Q: What surface of the target, Ribonuclease P protein component 4, does this 90-residue minibinder cover?

Target: MDNKDAHRIAKKRIEYLLALAESEALRDNFLRGKRYVELARRIGLRTNTSMPKGFMYCRKCLNPLIPGKNCHVRLRSNRVVIHCHNCGNIKRIPYLKEKRKAKKCQGFQEPS

Starting binder: MSKYEKELNRLGDKLFDAKSKKSIESTVKEIFEVREKISKKFSSDEIKELLSELKSALIKILKQKTESDRLIYGLIIIELFIKIGLAINQ

Computed backbone of the complex, before any changes:
Amino acid sequence: MDNKDAHRIAKKRIEYLLALAESEALRDNFLRGKRYVELARRIGLRTNTSMPKGFMYCRKCLNPLIPGKNCHVRLRSNRVVIHCHNCGNIKRIPYLKEKRKAKKCQGFQEPS
Amino acid sequence: MSKYEKELNRLGDKLFDAKSKKSIESTVKEIFEVREKISKKFSSDEIKELLSELKSALIKILKQKTESDRLIYGLIIIELFIKIGLAINQ
Repeated sequence: MDNKDAHRIAKKRIEYLLALAESEALRDNFLRGKRYVELARRIGLRTNTSMPKGFMYCRKCLNPLIPGKNCHVRLRSNRVVIHCHNCGNIKRIPYLKEKRKAKKCQGFQEPS
Repeated sequence: MSKYEKELNRLGDKLFDAKSKKSIESTVKEIFEVREKISKKFSSDEIKELLSELKSALIKILKQKTESDRLIYGLIIIELFIKIGLAINQ
């Protein structure tokens, strides 16, 4: 037995739990959804297995995030802003950063 | 969330945190007790099958020699708890 086997098994379990978490959150079962995210995080910590990058959850309260149900997603300037309604946490994700840096020295011009 | 789901969650955490053979054996005993309560309360074929799978996994975790092998069976047991909890709420 080695850590590769435990890591592989843990990755599958984490993916299963996060799919369940999303499904429960879509049904407004946020208590169960949070439990599954918490458990996925604990399994990952125990087995050195990272959470999938594409899964939306609140890093403060660990609820799975479903836009329009328990969070708002807004576009502000060059950022995606995600506001968790359960705990109030706000996450800001930058985008299109490289296209904006060259325009600052020439005054205010909209990049396109 | 049902009282059975809450108890399975507690025991799953306890099993996952258990580091010694003695604490694993004690936690397995508690899980068998909850399994019996669920068996008396629920009669669906799905729940019966999941409880049978749980019994097999509990016997196997007790036979493992290494912490890593016990961790693998712990993960299997936790998944069974989740499936049992979902089946109870149908």

A: A mostly helical face rich in arginine. On binder helix 1, E5, D13 and D17 form salt bridges with target R32, R35 and R42. Binder helix 4 lies along a more hydrophobic strip that includes target I9, L20, L39 and I43. All structures and outcomes here are computed, not measured, and real binding may differ.

Q: Does D13A hurt or help binding?

A: It is predicted to hurt badly. Binder D13 bridges target R35 and R42, and with alanine no reliable binding pose emerges. A methyl group cannot pair with either arginine, which probably explains the loss.

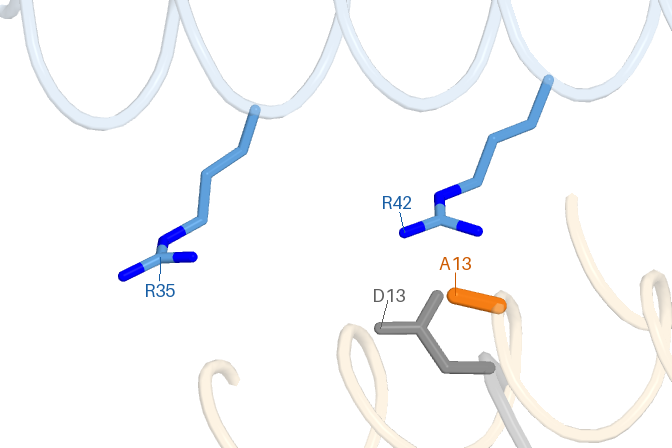
D13A beside target R35 and R42, with the old side chain gray, the new one orange and target residues blue. Dashes in these pictures mark polar contacts in a single prediction; some don't hold up in repeat predictions, and the text doesn't count them.

Q: Is the M1D mutant an improvement?

A: No, a predicted regression. The binder's first residue gives up packing against target L31 for a salt bridge with target R32. A charge pair at a chain end may be worth less than the hydrophobic contact it replaces.

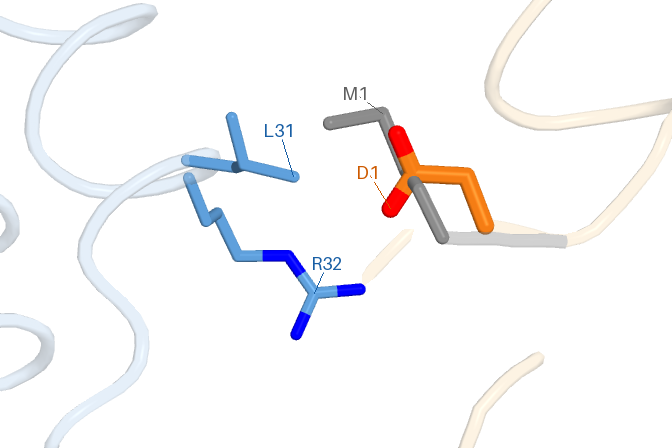
M1D with target L31 and R32.

Q: Would E79K mature affinity?

A: No, it erodes predicted affinity. Binder E79, on helix 4, rests against target R13 and Y16 and pairs with that arginine. With lysine, the binder adopts a different pose, where K79 meets target E22 and M56. Repulsion from R13 may drive the move.

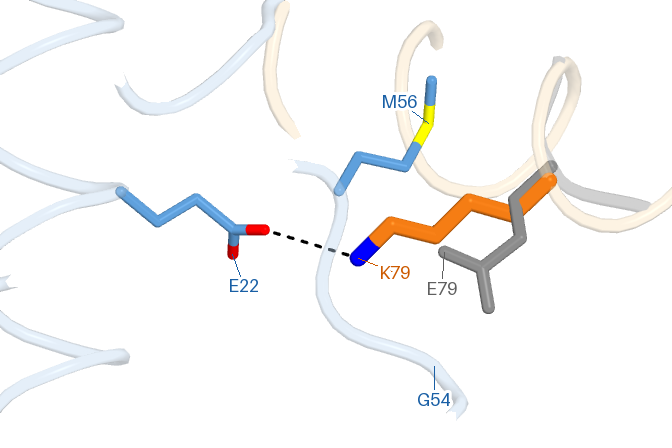
E79K with target E22, G54 and M56, the old binder laid onto the new pose.

Q: Is L86R an upgrade or a downgrade?

A: Neither; it is modelled as a sideways move. On helix 4, arginine keeps leucine's contact with target L20 and adds a salt bridge to target E24. Meanwhile binder I72 gains target A6 and binder I82 loses target L17, so the effects may cancel.

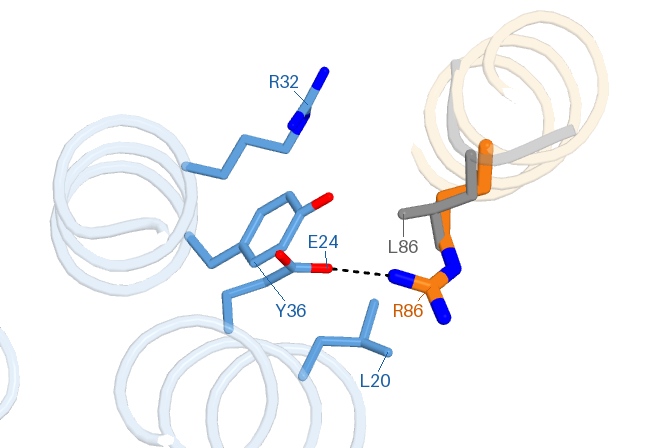
L86R with target L20, E24, R32 and Y36.

Q: Would one anticipate N9E binding less well than the best design so far, still the starting one?

A: Yes, weaker binding is expected. Binder N9, on helix 1, lies against target R35 and shares a backbone hydrogen bond with it. Glutamate hardly reaches R35 despite its complementary charge, and binder M1 loses target L31. Fit seems to outweigh charge here.

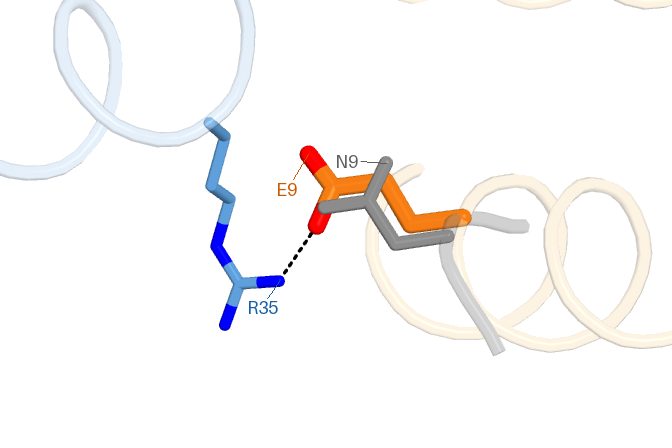
N9E beside target R35.

Q: Does D17F/K83V help or hurt?

A: It hurts greatly in the prediction, leaving no dependable pose. Binder D17 loses its salt bridge to target R42, whereas binder K83, on helix 4, only grazes target Y16 to begin with. The lost bridge is a plausible cause, but neither change is tested alone.

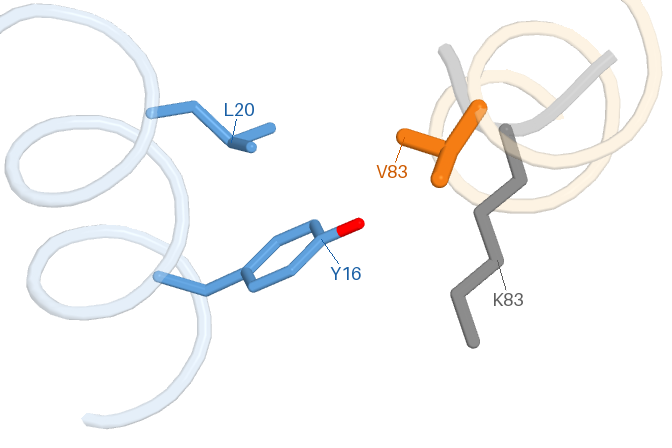
K83V with target Y16 and L20, the mutant laid onto the earlier pose.

Q: Does E79I represent an improvement?

A: No, a large computed regression. Isoleucine removes the salt bridge to target R13, and the binder cannot be placed with confidence. A branched hydrocarbon apparently suits this partly polar spot poorly.

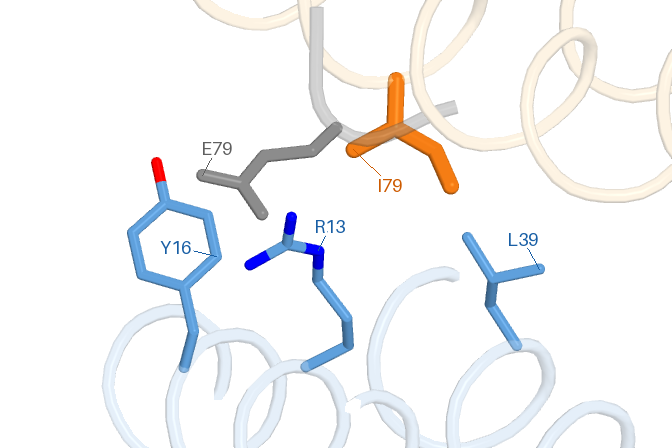
E79I with target R13, Y16 and L39, the mutant laid onto the earlier pose.

Q: Would E79N count as affinity-maturing?

A: Yes, it raises predicted affinity and is carried forward. Asparagine stays against target R13 without the salt bridge or the contact with target Y16. Binder I72 gains target A6, while binder M1 loses target L31. Given lysine and isoleucine, a compact, neutral polar group seems to fit best, though the contacts do not explain why it beats glutamate.

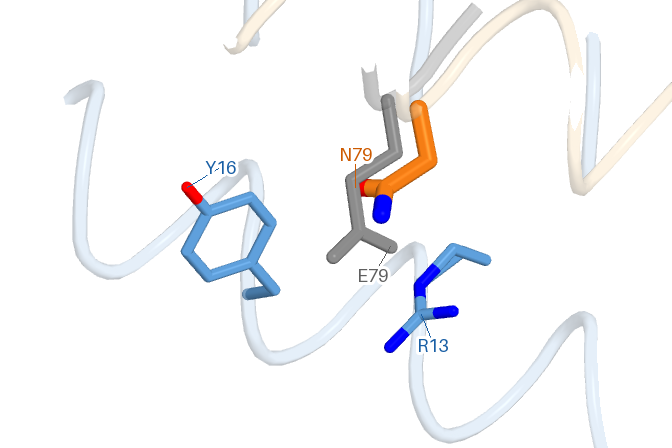
E79N with target R13 and Y16.

Q: On that background, is L75Y an upgrade or a downgrade?

A: A steep predicted downgrade. Binder L75, on helix 4, nestles among target I9, A10 and I43. Tyrosine yields no trustworthy pose, probably because its ring and hydroxyl overfill that hydrophobic space.

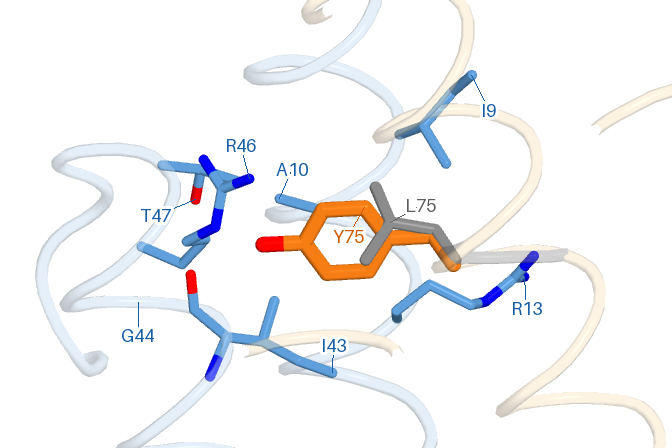
L75Y with target residues including I9, A10 and I43, the mutant laid onto the earlier pose.

Q: Does D69E/L75A improve binding?

A: No, predicted binding regresses sharply, with no convincing pose. Binder D69 has no steady target partner at this stage, while alanine at 75 gives up most of the side chain that meets target I9, A10 and I43. An underfilled space is plausible, although D69E may contribute.

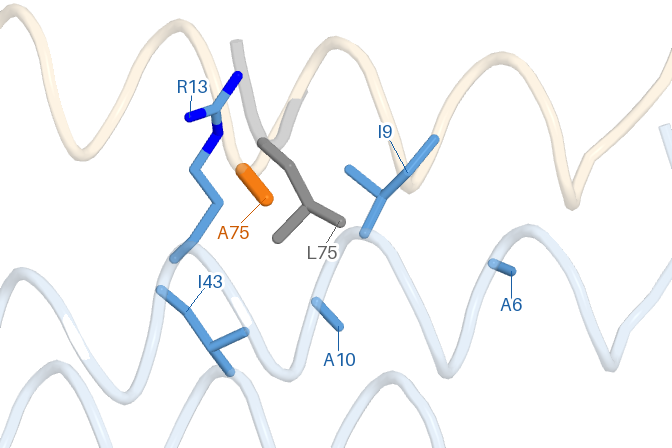
L75A with target A6, I9, A10, R13 and I43.

Q: Does L71F hurt or help?

A: It helps predicted binding and joins E79N in the best design so far. On helix 4, leucine touches target A6, R46 and T47; phenylalanine keeps the latter two, and its flat ring may lie better against the arginine. Elsewhere binder I72 gains target M1, while binder N9 and S68 lose hydrogen bonds and binder D13 packs less against target R42.

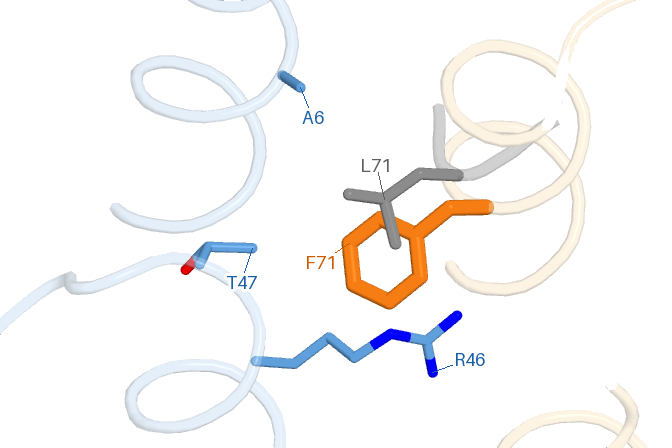
L71F with target A6, R46 and T47.

Q: Is M1L/D17S an improvement?

A: No, a major predicted regression. Leucine sits more closely against target L31 and R32 than methionine does, but serine reduces the salt bridge with target R42 to a hydrogen bond. Losing that charge may outweigh the added packing, though the two effects cannot be separated.

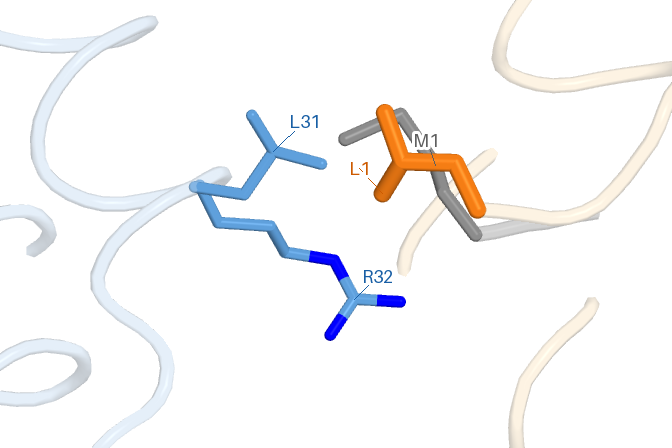
M1L with target L31 and R32.

Q: Would S68M/I76A mature affinity?

A: Yes, computed affinity rises, and both helix 4 changes are kept. Binder position 68 shifts from brushing target M1 to brushing target A6, position 76 stays marginal to target R13, and binder F16 loses packing against target R46. These contacts do not explain the gain, and neither change can take sole credit.

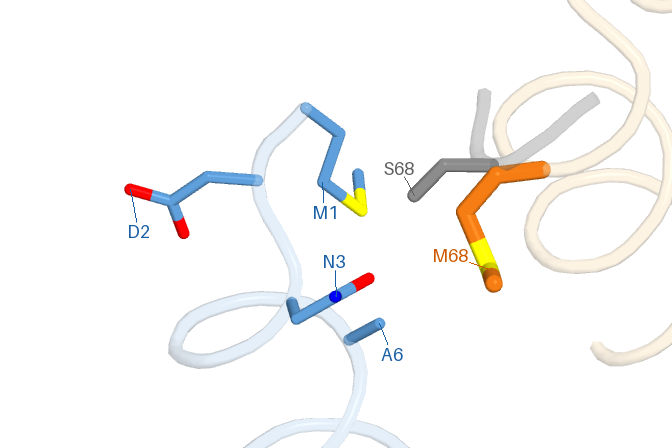
S68M with target M1, D2, N3 and A6.

Q: Is K19R an upgrade or a downgrade?

A: Neither, by prediction, so lysine stays. In this binder loop, lysine scarcely meets target R46. Arginine packs against it but brings like charges together, perhaps offsetting the benefit. Binder D69 also loses its hydrogen bond to the backbone of target M1.

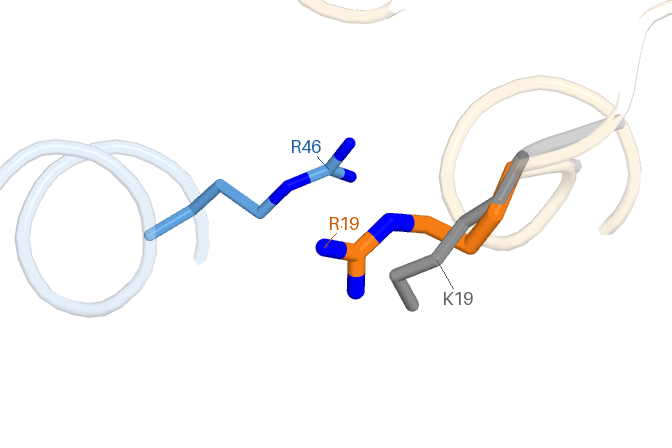
K19R beside target R46.

Q: Would one expect F71Q/N89Q to bind less well than the best design so far?

A: Yes, far weaker binding is expected, and the pose becomes uncertain. The binder loses the ring that lies against target R46 and T47, whereas its N89 only skims target R32. That points toward F71Q without isolating it.

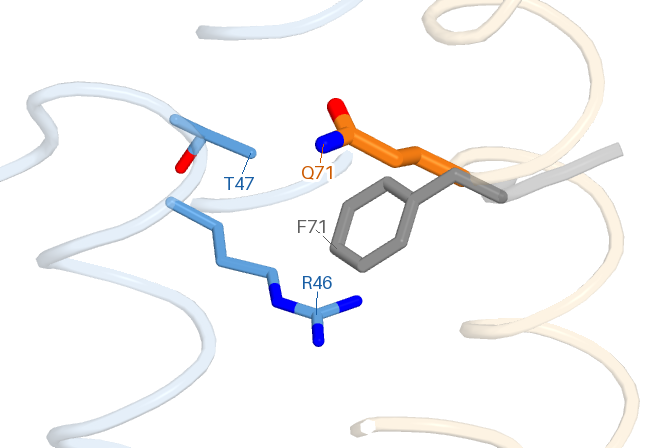
F71Q with target R46 and T47.

Q: Does N89M help or hurt?

A: Neither, in the model, and it is not kept. Both side chains at this end of helix 4 make only glancing contact with target R32, suggesting that the position contributes little.

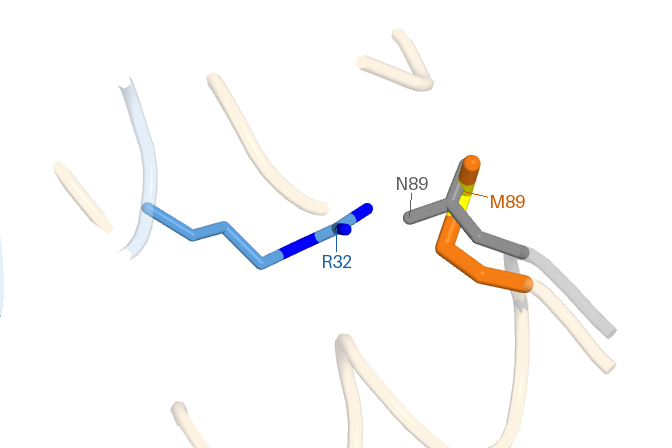
N89M beside target R32.

Q: Does F16N/L75K represent an improvement?

A: No, a severe predicted regression, without a credible pose. Binder F16, on helix 1, lies against target R42 and I43, and binder L75 also meets I43. Polar replacements probably strip that isoleucine of its hydrophobic cover, and lysine adds positive charge near a basic surface. Their separate shares are unknown.

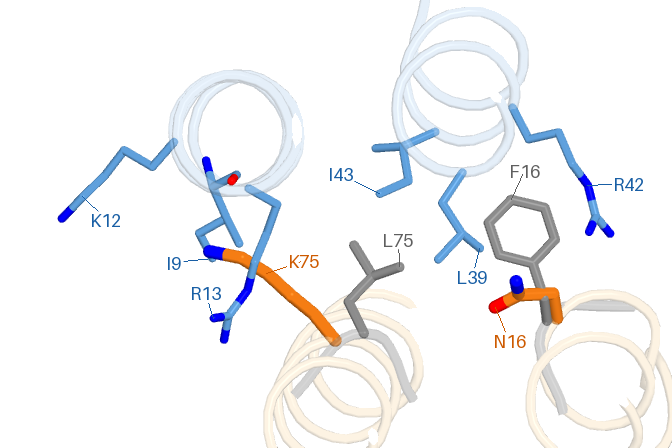
F16N/L75K with target residues including I9, R42 and I43, the mutant laid onto the earlier pose.

Q: Would E5R/D13L be affinity-maturing?

A: No, it erodes modelled affinity drastically, and no pose is well supported. Together the changes remove salt bridges to target R32, R35 and R42, and the new arginine may repel R32. This agrees with D13A but does not establish how much binder E5 matters alone.

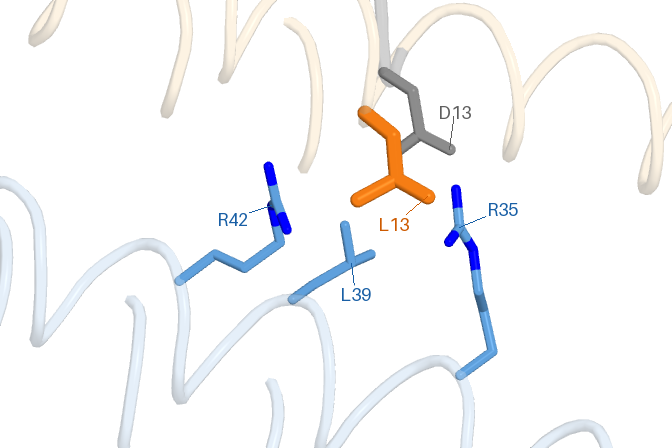
D13L with target R35, L39 and R42.

Q: Is A76K an upgrade or a downgrade?

A: Neither; predicted binding moves sideways, and alanine stays. Like alanine, lysine has little contact with target R13, which may be why its charge is tolerated here.

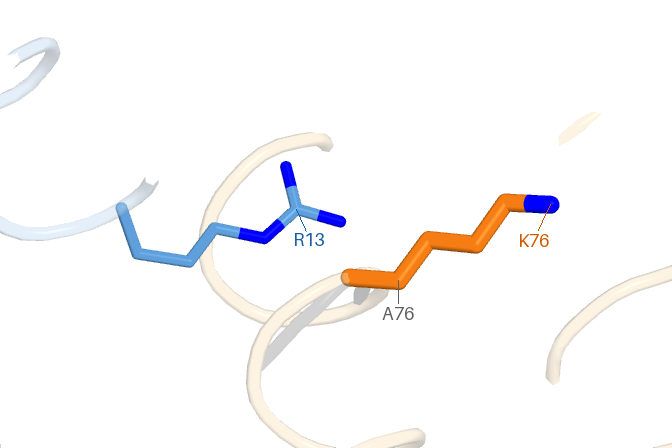
A76K beside target R13.

Q: Which design comes out best overall?

A: The S68M/L71F/I76A/E79N mutant, predicted to bind far better than the starting design, with a confidently modelled interface.

Final binder: MSKYEKELNRLGDKLFDAKSKKSIESTVKEIFEVREKISKKFSSDEIKELLSELKSALIKILKQKTEMDRFIYGLAIINLFIKIGLAINQ

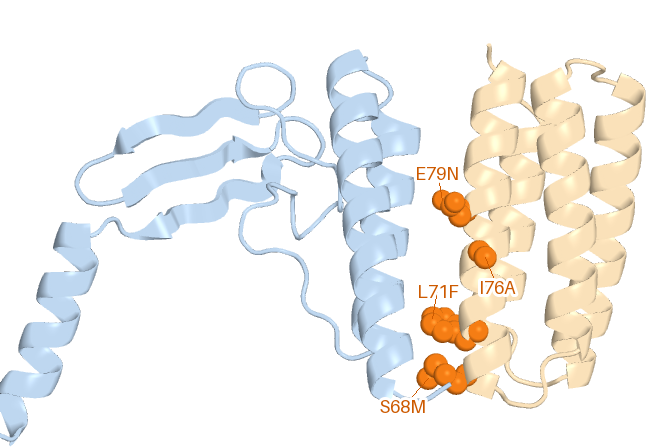
The final complex, target pale blue and binder pale orange, with side chains that differ from the start as orange spheres.

Q: What does this target want from a binder?

A: The predictions favor acidic side chains on helix 1 facing the target's arginines: binder D13 between R35 and R42 most clearly, with binder D17 and E5 supported only by paired changes. They favor hydrophobic cover over target I43 from binder F16 and a leucine-sized residue at 75, an aromatic ring at binder 71 against target R46 and T47, and asparagine at binder 79 near target R13 and Y16. Binder M68 and A76 are favored as a pair, for unclear reasons.

They disfavor removing those acids, putting tyrosine at binder 75, or placing lysine or isoleucine at 79; alanine and lysine at 75 also fare badly in paired changes. Complementary charge alone is not enough: new acids at binder 1 and 9 weaken predicted binding, and an extra salt bridge from 86 leaves it about the same.